# Reading an antibody interface on a ThiS family protein

The target is a ThiS family protein.

Target sequence: MAKLRLLKTGHGDLCLAEWDKDRPETITDAAAAFAEHFTPGRLAFRLDGPGQTRPIRAFDATAPEILLVPAIQGG

Starting antibody Fv, heavy chain then light chain, each numbered sequentially along the chain shown: VH: EVQLVESGGGLVQPGGSLRLSCAASGFTFSSAYMHWVRQAPGKGLEWVASIDTSDGSTSYADSVKGRFTISADTSKNTAYLQMNSLRAEDTAVYYCARDTESDGLQDYLGSGGVILYWGQGTLVTVSS VL: DIQMTQSPSSLSASVGDRVTITCRASQSIYFSLAWYQQKPGKAPKLLIYSAFLLSSGVPSRFSGSRSGTDFTLTISSLQPEDFATYYCQQSGSSPLTFGQGTKVEIK

Folding the sequences together gives this model.
Amino acid sequence: MAKLRLLKTGHGDLCLAEWDKDRPETITDAAAAFAEHFTPGRLAFRLDGPGQTRPIRAFDATAPEILLVPAIQGG
Amino acid sequence: EVQLVESGGGLVQPGGSLRLSCAASGFTFSSAYMHWVRQAPGKGLEWVASIDTSDGSTSYADSVKGRFTISADTSKNTAYLQMNSLRAEDTAVYYCARDTESDGLQDYLGSGGVILYWGQGTLVTVSS
Amino acid sequence: DIQMTQSPSSLSASVGDRVTITCRASQSIYFSLAWYQQKPGKAPKLLIYSAFLLSSGVPSRFSGSRSGTDFTLTISSLQPEDFATYYCQQSGSSPLTFGQGTKVEIK
Repeated sequence: MAKLRLLKTGHGDLCLAEWDKDRPETITDAAAAFAEHFTPGRLAFRLDGPGQTRPIRAFDATAPEILLVPAIQGG
Repeated sequence: EVQLVESGGGLVQPGGSLRLSCAASGFTFSSAYMHWVRQAPGKGLEWVASIDTSDGSTSYADSVKGRFTISADTSKNTAYLQMNSLRAEDTAVYYCARDTESDGLQDYLGSGGVILYWGQGTLVTVSS
Repeated sequence: DIQMTQSPSSLSASVGDRVTITCRASQSIYFSLAWYQQKPGKAPKLLIYSAFLLSSGVPSRFSGSRSGTDFTLTISSLQPEDFATYYCQQSGSSPLTFGQGTKVEIK
């Protein structure tokens, strides 16, 4: 099961969705959760293992894990 | 431009009191999460206290609970640290600091917990 | 409280060296880790947040990574302005806690 997670200060993270690449309804539900939570001011990354983070701009059902993080504002 | 300017440090005897001020500008102070972080001479960083200026909620390190009070006056864009019953181990540079604010992350739970902006610090020396 | 154990306490390096500093959390903090740089007489400066994201204006020679509860700050080619003390800080649980620092000195 692949996971969509949101980084949460003080409590680790929130698991927003899980999906199975072989079950289309789970992919559809996870993509909807991604669209709902990938708002302006957030960044999205697919995580493929230690040190293997790659930015994404759309839901990627092939990712084993997707992390949403806040973009730090300012300078 | 965000600026944080601390004042009120100085020499004080053990058991004494001191009030630190942090004048803030360049951001919306009335909805900010502010910290005091201290650093003893030659030592590392230690979190001391926090305030959410939007609702006045506060938190404190165990080492200062009951002795220090963080507060904010949003009409003056100023945070304060009232330090009572001072001890030699409170000797440190005290930094005013602003927690990160992330636009559009209204559903992000809790404070950011990341400090982007720091003042230059004010030295408090507690000595006989 | 979550303890952050930083290593080494100090290191000596030459300009151009690859420098690696590690932090270990006493329990899981997921990606809730920041790295700060502090020069003598100055306030700390944020380098990295969320374990791997560079703060605005930080040069790309700095990078961060996570493996479980082990976190690494890497400077790929040390520059003269990088001689400083580095601190990790966790925000996975209250209270916020810092590593004891790593001083990077001229060899």

The structures and the binding effects described here were all computed from structure; none was measured.

## 1. Heavy-chain Asp107Leu and light-chain Ser91Gly

Under heavy-chain Asp107Leu with light-chain Ser91Gly, predicted affinity moved sharply downward, so the template stayed as it was. Asp107, in CDR-H3, had no steady contact with the target, and Ser91, in CDR-L3, only grazed target Gly10. The variant could not be placed on the target with confidence, so its new contacts are unknown. The old contacts don't explain so large a loss.

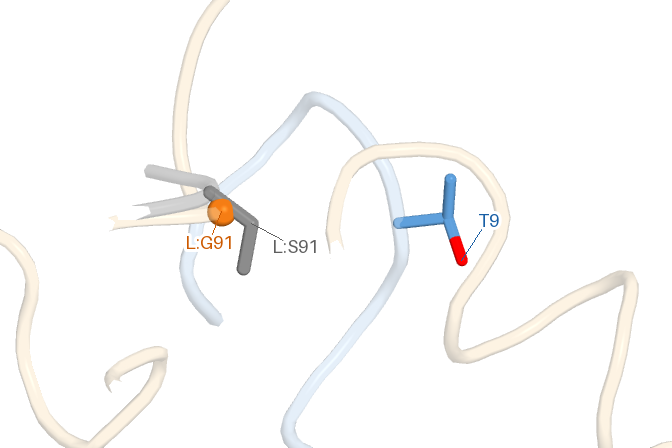
Light-chain Ser91Gly near target Thr9, with the old side chain in gray, the new one in orange and the target in blue. Throughout, dashed lines are the polar contacts of just the one model drawn; some don't hold up in repeat predictions, and the text doesn't count them.

## 2. Light-chain Tyr30His and Ser56Leu

Incorporating light-chain Tyr30His and Ser56Leu was predicted to reduce affinity greatly, and neither was kept. Tyr30, in CDR-L1, had packed against target Arg5, Asp13 and Leu67 and hydrogen-bonded to target Glu65. Ser56, in CDR-L2, had no steady contact. The model gave no reliable placement for the variant. Histidine's smaller ring may not have replaced tyrosine's broad contact, though the Ser56Leu replacement could also have contributed.

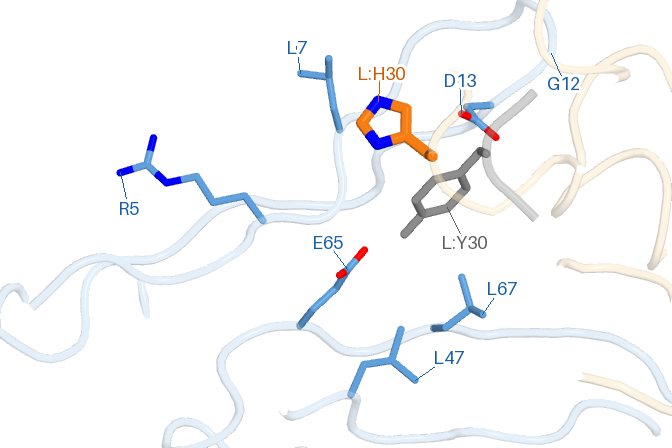
Light-chain Tyr30His among target Arg5, Leu7, Gly12, Asp13, Leu47, Glu65 and Leu67.

## 3. Heavy-chain Thr100Ile and light-chain Tyr30Leu, Ser32Val and Tyr49Val

Against the target, this four-replacement variant was predicted to be far worse than the template, which was retained. In the template, heavy-chain Thr100 packed on target Ile72. Light-chain Tyr30 held the contacts described above, and Ser32 lightly touched target Leu7 and Gly12. Light-chain Tyr49, a framework residue, packed on Ile72 and hydrogen-bonded to its backbone through its side chain. No trustworthy pose emerged for the variant. Losing two tyrosines, and with them polar groups that aliphatic side chains lack, is a plausible cause, but the four effects cannot be separated.

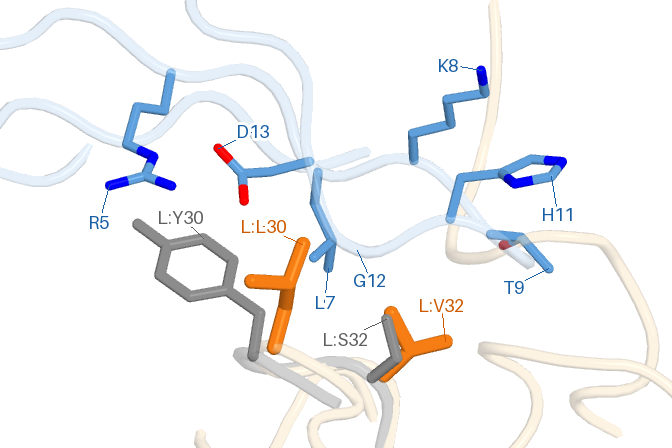
Light-chain Tyr30Leu and Ser32Val, with the variant laid onto the earlier design's pose, near target Arg5, Leu7, Lys8, Thr9, His11, Gly12 and Asp13.

## 4. Heavy-chain Leu116Gly and light-chain Pro95Thr

The variant with heavy-chain Leu116Gly and light-chain Pro95Thr was predicted to bind much less tightly than the template, and it was set aside. Leu116, late in CDR-H3, made only slight contact with target Ile72 and Gln73; Pro95, in CDR-L3, had no steady contact. The variant's position on the target was too uncertain to read. Glycine removes a hydrophobic side chain and adds backbone freedom, which may have unsettled the loop, but the contacts alone don't account for the result.

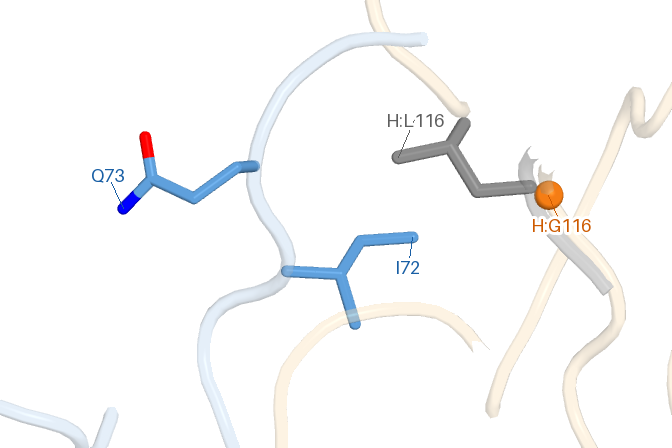
Heavy-chain Leu116Gly beside target Ile72 and Gln73.

## 5. Light-chain Ser55Leu and Ser94Gly

Under light-chain Ser55Leu with Ser94Gly, predicted affinity moved upward, and the variant became the new template. Ser55, in CDR-L2, had no steady contact, whereas Leu55 packed on target Ile72 and Gly74. Position 94, in CDR-L3, was without steady contact before and after. Elsewhere, light-chain Gly92 gained a backbone-to-backbone hydrogen bond with target Gly12, while heavy-chain Gly112 lost its backbone hydrogen bond to target Thr9. The new hydrophobic contact at position 55 probably helped, though the pair was not tested apart.

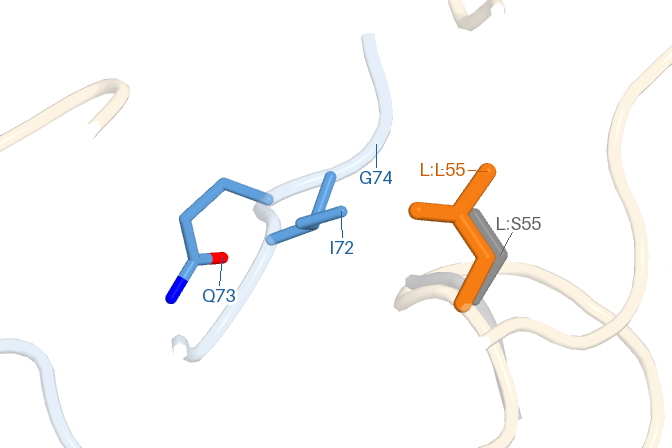
Light-chain Ser55Leu beside target Ile72, Gln73 and Gly74.

## 6. Heavy-chain Tyr108Asn and light-chain Phe31Tyr, Ser50Ala and Gly92Asp

Incorporating these four replacements was predicted to boost affinity, and all were carried forward. Heavy-chain Asn108, in CDR-H3, gave up Tyr108's packing on target Lys8. Light-chain Tyr31 kept Phe31's packing on target Leu7, Leu47 and Leu67, and Ala50 kept Ser50's light touch on Leu7 and Val69. Asp92 lost Gly92's backbone hydrogen bond with target Gly12, retaining only slight contact with Gly10 and Gly12. These contacts don't explain the gain, and no single replacement can claim it.

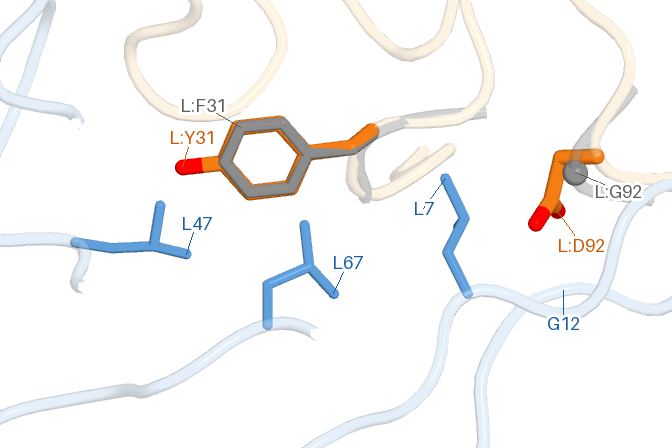
Light-chain Phe31Tyr and Gly92Asp near target Leu7, Gly12, Leu47 and Leu67.

## 7. Light-chain Tyr31Trp and Asp92Glu

Against the target, light-chain Tyr31Trp with Asp92Glu was predicted to be far worse than the template, which remained in place. Trp31 kept packing on target Leu47 and Leu67, lost Leu7, and gained hydrogen bonds to Glu65 and, through its backbone, to Asp13. Glu92 packed on target Gly12 and bonded to its backbone, but its negative charge also lay close to Asp13. Meanwhile, light-chain Tyr30 lost its hydrogen bond to Glu65 and its packing on Leu67, and heavy-chain Val114 lost Ile72. The bulkier side chains may have disturbed their neighbours, outweighing the new bonds.

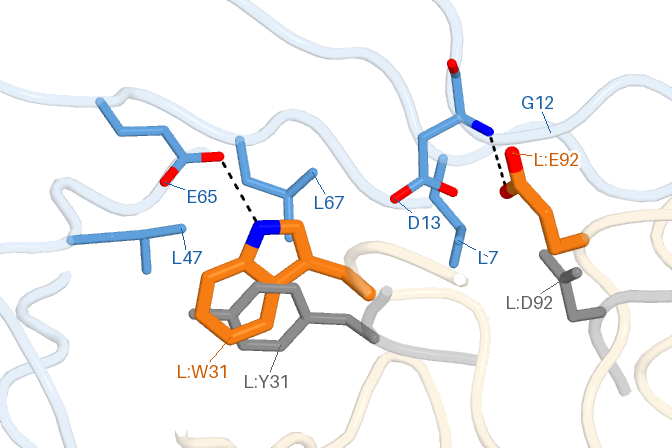
Light-chain Tyr31Trp and Asp92Glu near target Leu7, Gly12, Asp13, Leu47, Glu65 and Leu67.

## 8. Heavy-chain Val114Pro and light-chain Leu55Val

The variant with heavy-chain Val114Pro and light-chain Leu55Val was predicted to bind about as well as the template, so the template was not changed. In CDR-H3, Pro114 kept Val114's packing on target Ile72 and added Thr9. In CDR-L2, the shorter Val55 only skimmed Ile72, Gln73 and Gly74, where Leu55 had packed on Ile72. A small gain at one site may have offset a small loss at the other.

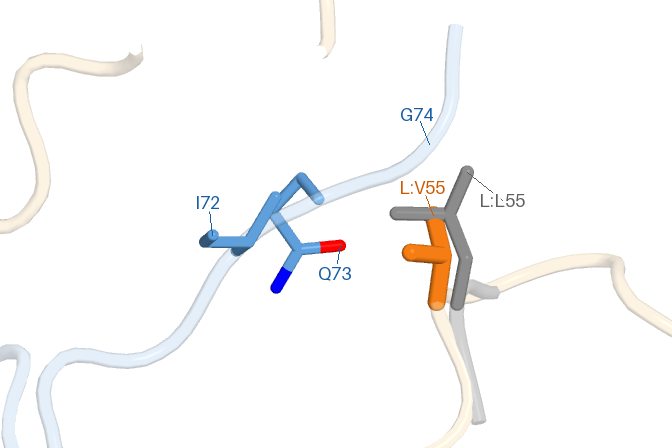
Light-chain Leu55Val beside target Ile72, Gln73 and Gly74.

## 9. Light-chain Tyr49Ser and Phe52Met

Under light-chain Tyr49Ser with Phe52Met, predicted affinity fell steeply, and the template was kept. Tyr49 had packed on target Ile72 and hydrogen-bonded to its backbone; Ser49 made only passing contact there. In CDR-L2, Met52 preserved packing on target Phe45 and Thr53 but lost Leu67. Serine is probably too small to replace the tyrosine, although the change at position 52 may have added to the loss.

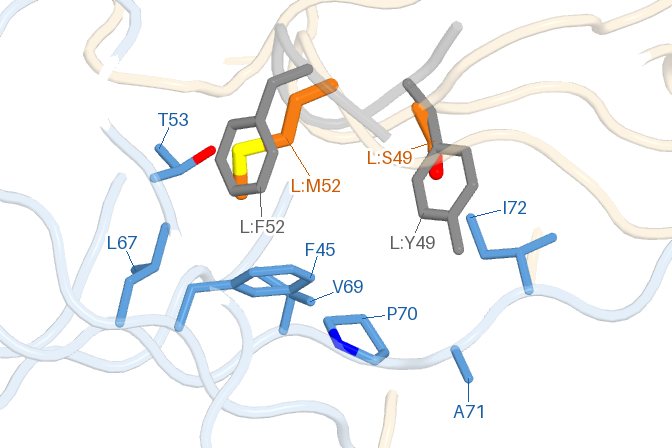
Light-chain Phe52Met and Tyr49Ser near target Phe45, Thr53, Leu67, Val69, Pro70, Ala71 and Ile72.

## 10. Heavy-chain Leu105Lys and Gly112Ala and light-chain Ser32Gly and Tyr49Lys

Incorporating this set was predicted to reduce affinity greatly, and none of it was adopted. In the template, heavy-chain Leu105 brushed target Arg42, and Gly112 shared a backbone-to-backbone hydrogen bond with target Gly10. Light-chain Ser32 just reached Leu7, while Tyr49 held Ile72. The variant had no dependable pose. Lys105 would bring positive charge towards Arg42, a likely penalty, but any of the four could have contributed.

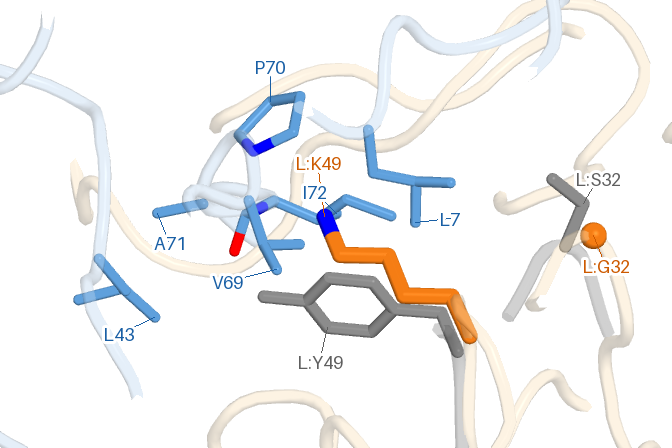
Light-chain Tyr49Lys and Ser32Gly, with the variant laid onto the earlier design's pose, near target Leu7, Leu43, Val69, Pro70, Ala71 and Ile72.

## 11. Light-chain Tyr31Phe, Ser32Ala, Tyr49Lys and Ser91Thr

Against the target, this light-chain variant was predicted to be far worse than the template, which stood. Tyr31 had packed on target Leu7, Leu47 and Leu67, Tyr49 had gripped Ile72, and Ser32 and Ser91 had lightly touched Leu7 and Gly10, respectively. The replacements' own contacts could not be modelled with confidence. Lysine lacks the aromatic ring that tyrosine offered Ile72, so position 49 is a reasonable suspect, not an isolated cause.

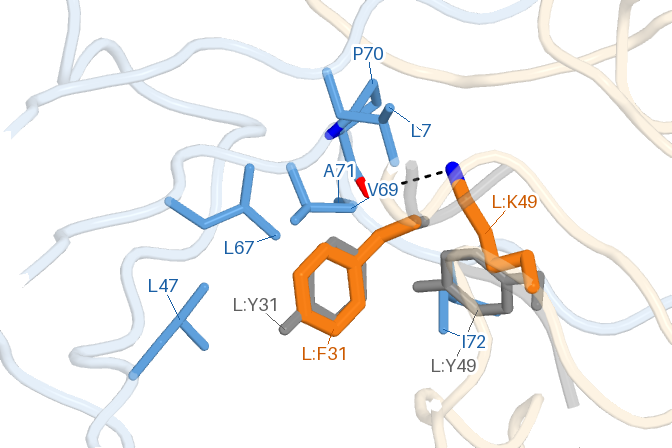
Light-chain Tyr49Lys and Tyr31Phe near target Leu7, Leu47, Leu67, Val69, Pro70, Ala71 and Ile72.

## 12. Heavy-chain Leu105Ala and light-chain Phe52Leu

The variant with heavy-chain Leu105Ala and light-chain Phe52Leu was predicted to have far lower affinity than the template, and it was dropped. Leu105 made only marginal contact with target Arg42, whereas Phe52 packed on Phe45, Thr53 and Leu67. The model did not settle on a convincing pose. Loss of the aromatic ring at position 52 may have mattered, but the heavy-chain replacement clouds that reading.

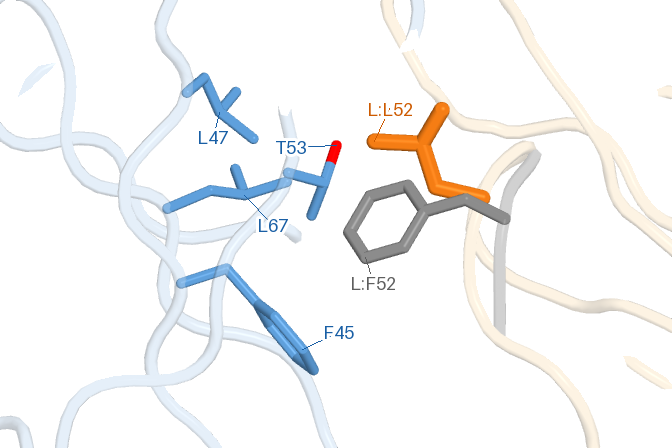
Light-chain Phe52Leu near target Phe45, Leu47, Thr53 and Leu67.

## 13. Heavy-chain Asp107Ala and light-chain Leu53His

Under heavy-chain Asp107Ala with light-chain Leu53His, predicted affinity moved downward, and the template held. Asp107 had formed a salt bridge with target Lys8; Ala107 made no steady contact. In CDR-L2, His53 kept packing on Phe45 and picked up Leu43 but lost Val69. Removing the charge that paired with Lys8 probably hurt, with an uncertain share due to the more polar histidine.

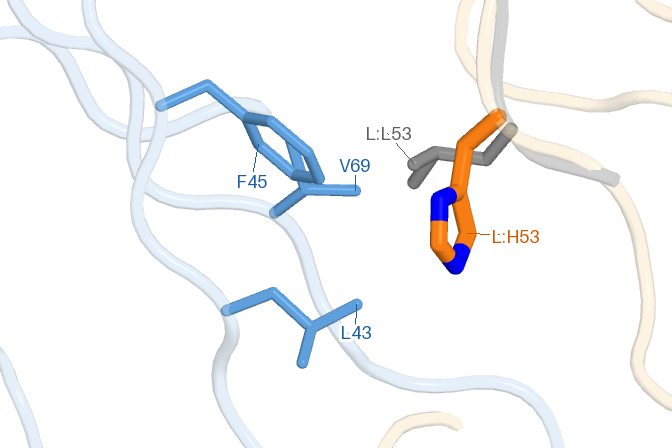
Light-chain Leu53His near target Leu43, Phe45 and Val69.

## 14. Heavy-chain Val114Ile and light-chain Leu96Gly

Incorporating heavy-chain Val114Ile and light-chain Leu96Gly was predicted to boost affinity, and this variant became the template. Ile114 kept Val114's packing on target Ile72 and added Thr9. Position 96, in CDR-L3, had no steady contact either way. Light-chain Asp92 now sat near the like-charged target Asp13, an apparent cost. Isoleucine's extra hydrophobic bulk may have helped, though Leu96Gly was not tested separately.

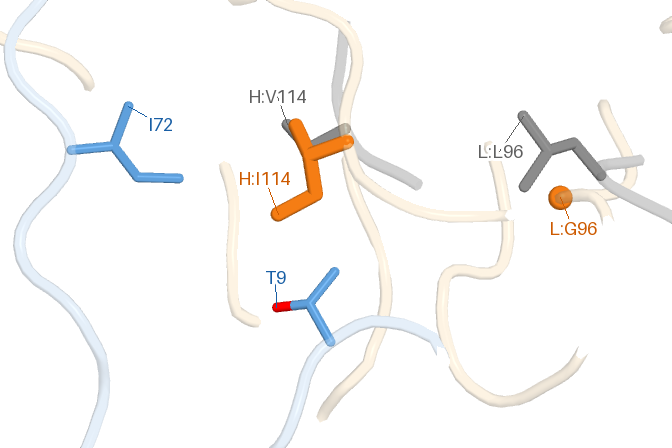
Heavy-chain Val114Ile and light-chain Leu96Gly, with target Thr9 and Ile72 drawn.

## 15. Heavy-chain Tyr33Thr and Asn108Tyr and light-chain Tyr31Phe and Ala50Ser

Against the target, this variant was predicted to be worse than the template, and its replacements were not retained. Heavy-chain position 33, in CDR-H1, had no steady contact before or after. Tyr108 packed on target Lys8, where Asn108 had merely touched His11. Light-chain Phe31 preserved the packing on Leu7, Leu47 and Leu67, and Ser50 the faint contact with Leu7 and Val69. The contacts don't explain the decline.

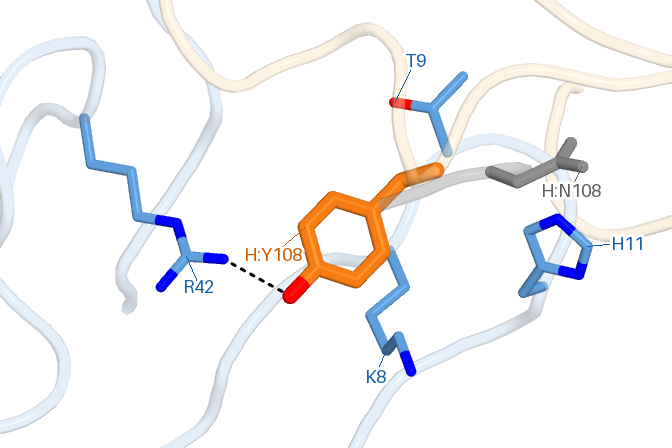
Heavy-chain Asn108Tyr, with the old binder laid onto the new pose, near target Lys8, Thr9, His11 and Arg42.

## The best design and what the target wants

The variant from trial 14 finished as the overall best, with predicted binding far better than the start's; confidence in its modelled interface is moderate.

Final antibody Fv, heavy chain then light chain: VH: EVQLVESGGGLVQPGGSLRLSCAASGFTFSSAYMHWVRQAPGKGLEWVASIDTSDGSTSYADSVKGRFTISADTSKNTAYLQMNSLRAEDTAVYYCARDTESDGLQDNLGSGGIILYWGQGTLVTVSS VL: DIQMTQSPSSLSASVGDRVTITCRASQSIYYSLAWYQQKPGKAPKLLIYAAFLLLSGVPSRFSGSRSGTDFTLTISSLQPEDFATYYCQQSDSGPGTFGQGTKVEIK

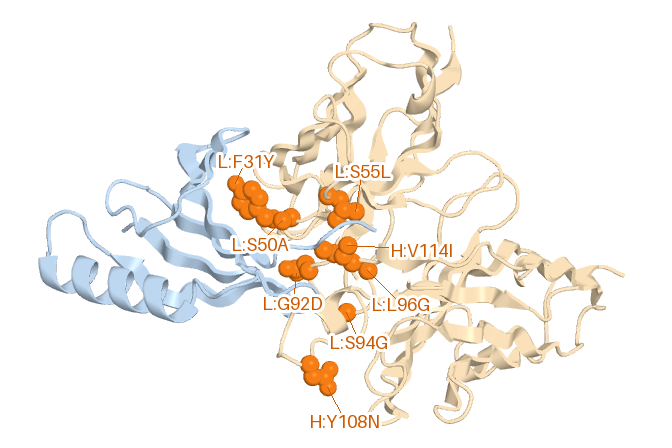
The whole final complex, with the target in pale blue, the binder in pale orange and the side chains that differ from the start as orange spheres.

The predictions favor a light chain that covers the target's hydrophobic strand surface. Aromatic residues suit positions 30, 31, 49 and 52: Tyr30 also reaches Glu65, Tyr49 bonds to the backbone of Ile72, and Phe52 packs on Phe45, Leu47, Thr53 and Leu67. Every replacement tried at 30, 49 or 52 accompanied a large predicted loss, always alongside other changes. At 31, tyrosine is the safest choice; tryptophan appeared only in a variant with much lower predicted affinity, and the case against phenylalanine is indirect.

Leucine at light-chain 53 and 55 supplies hydrophobic contact, although valine at 55 was tolerated in the predictions alongside heavy-chain Val114Pro. On the heavy chain, isoleucine at 114 suits Thr9 and Ile72, and an acidic residue at 107 suits Lys8. Leu105 is best left alone, since both lysine and alanine there came with large predicted losses.

What to avoid, on these predictions, is stripping the aromatic anchors, placing lysine at light-chain 49, or adding bulk at 31 and 92 together. Asp92 belongs to the best design despite its closeness to Asp13, so that position remains open to question. Because the replacements were tested in groups, these are leads for single-replacement tests, not settled rules.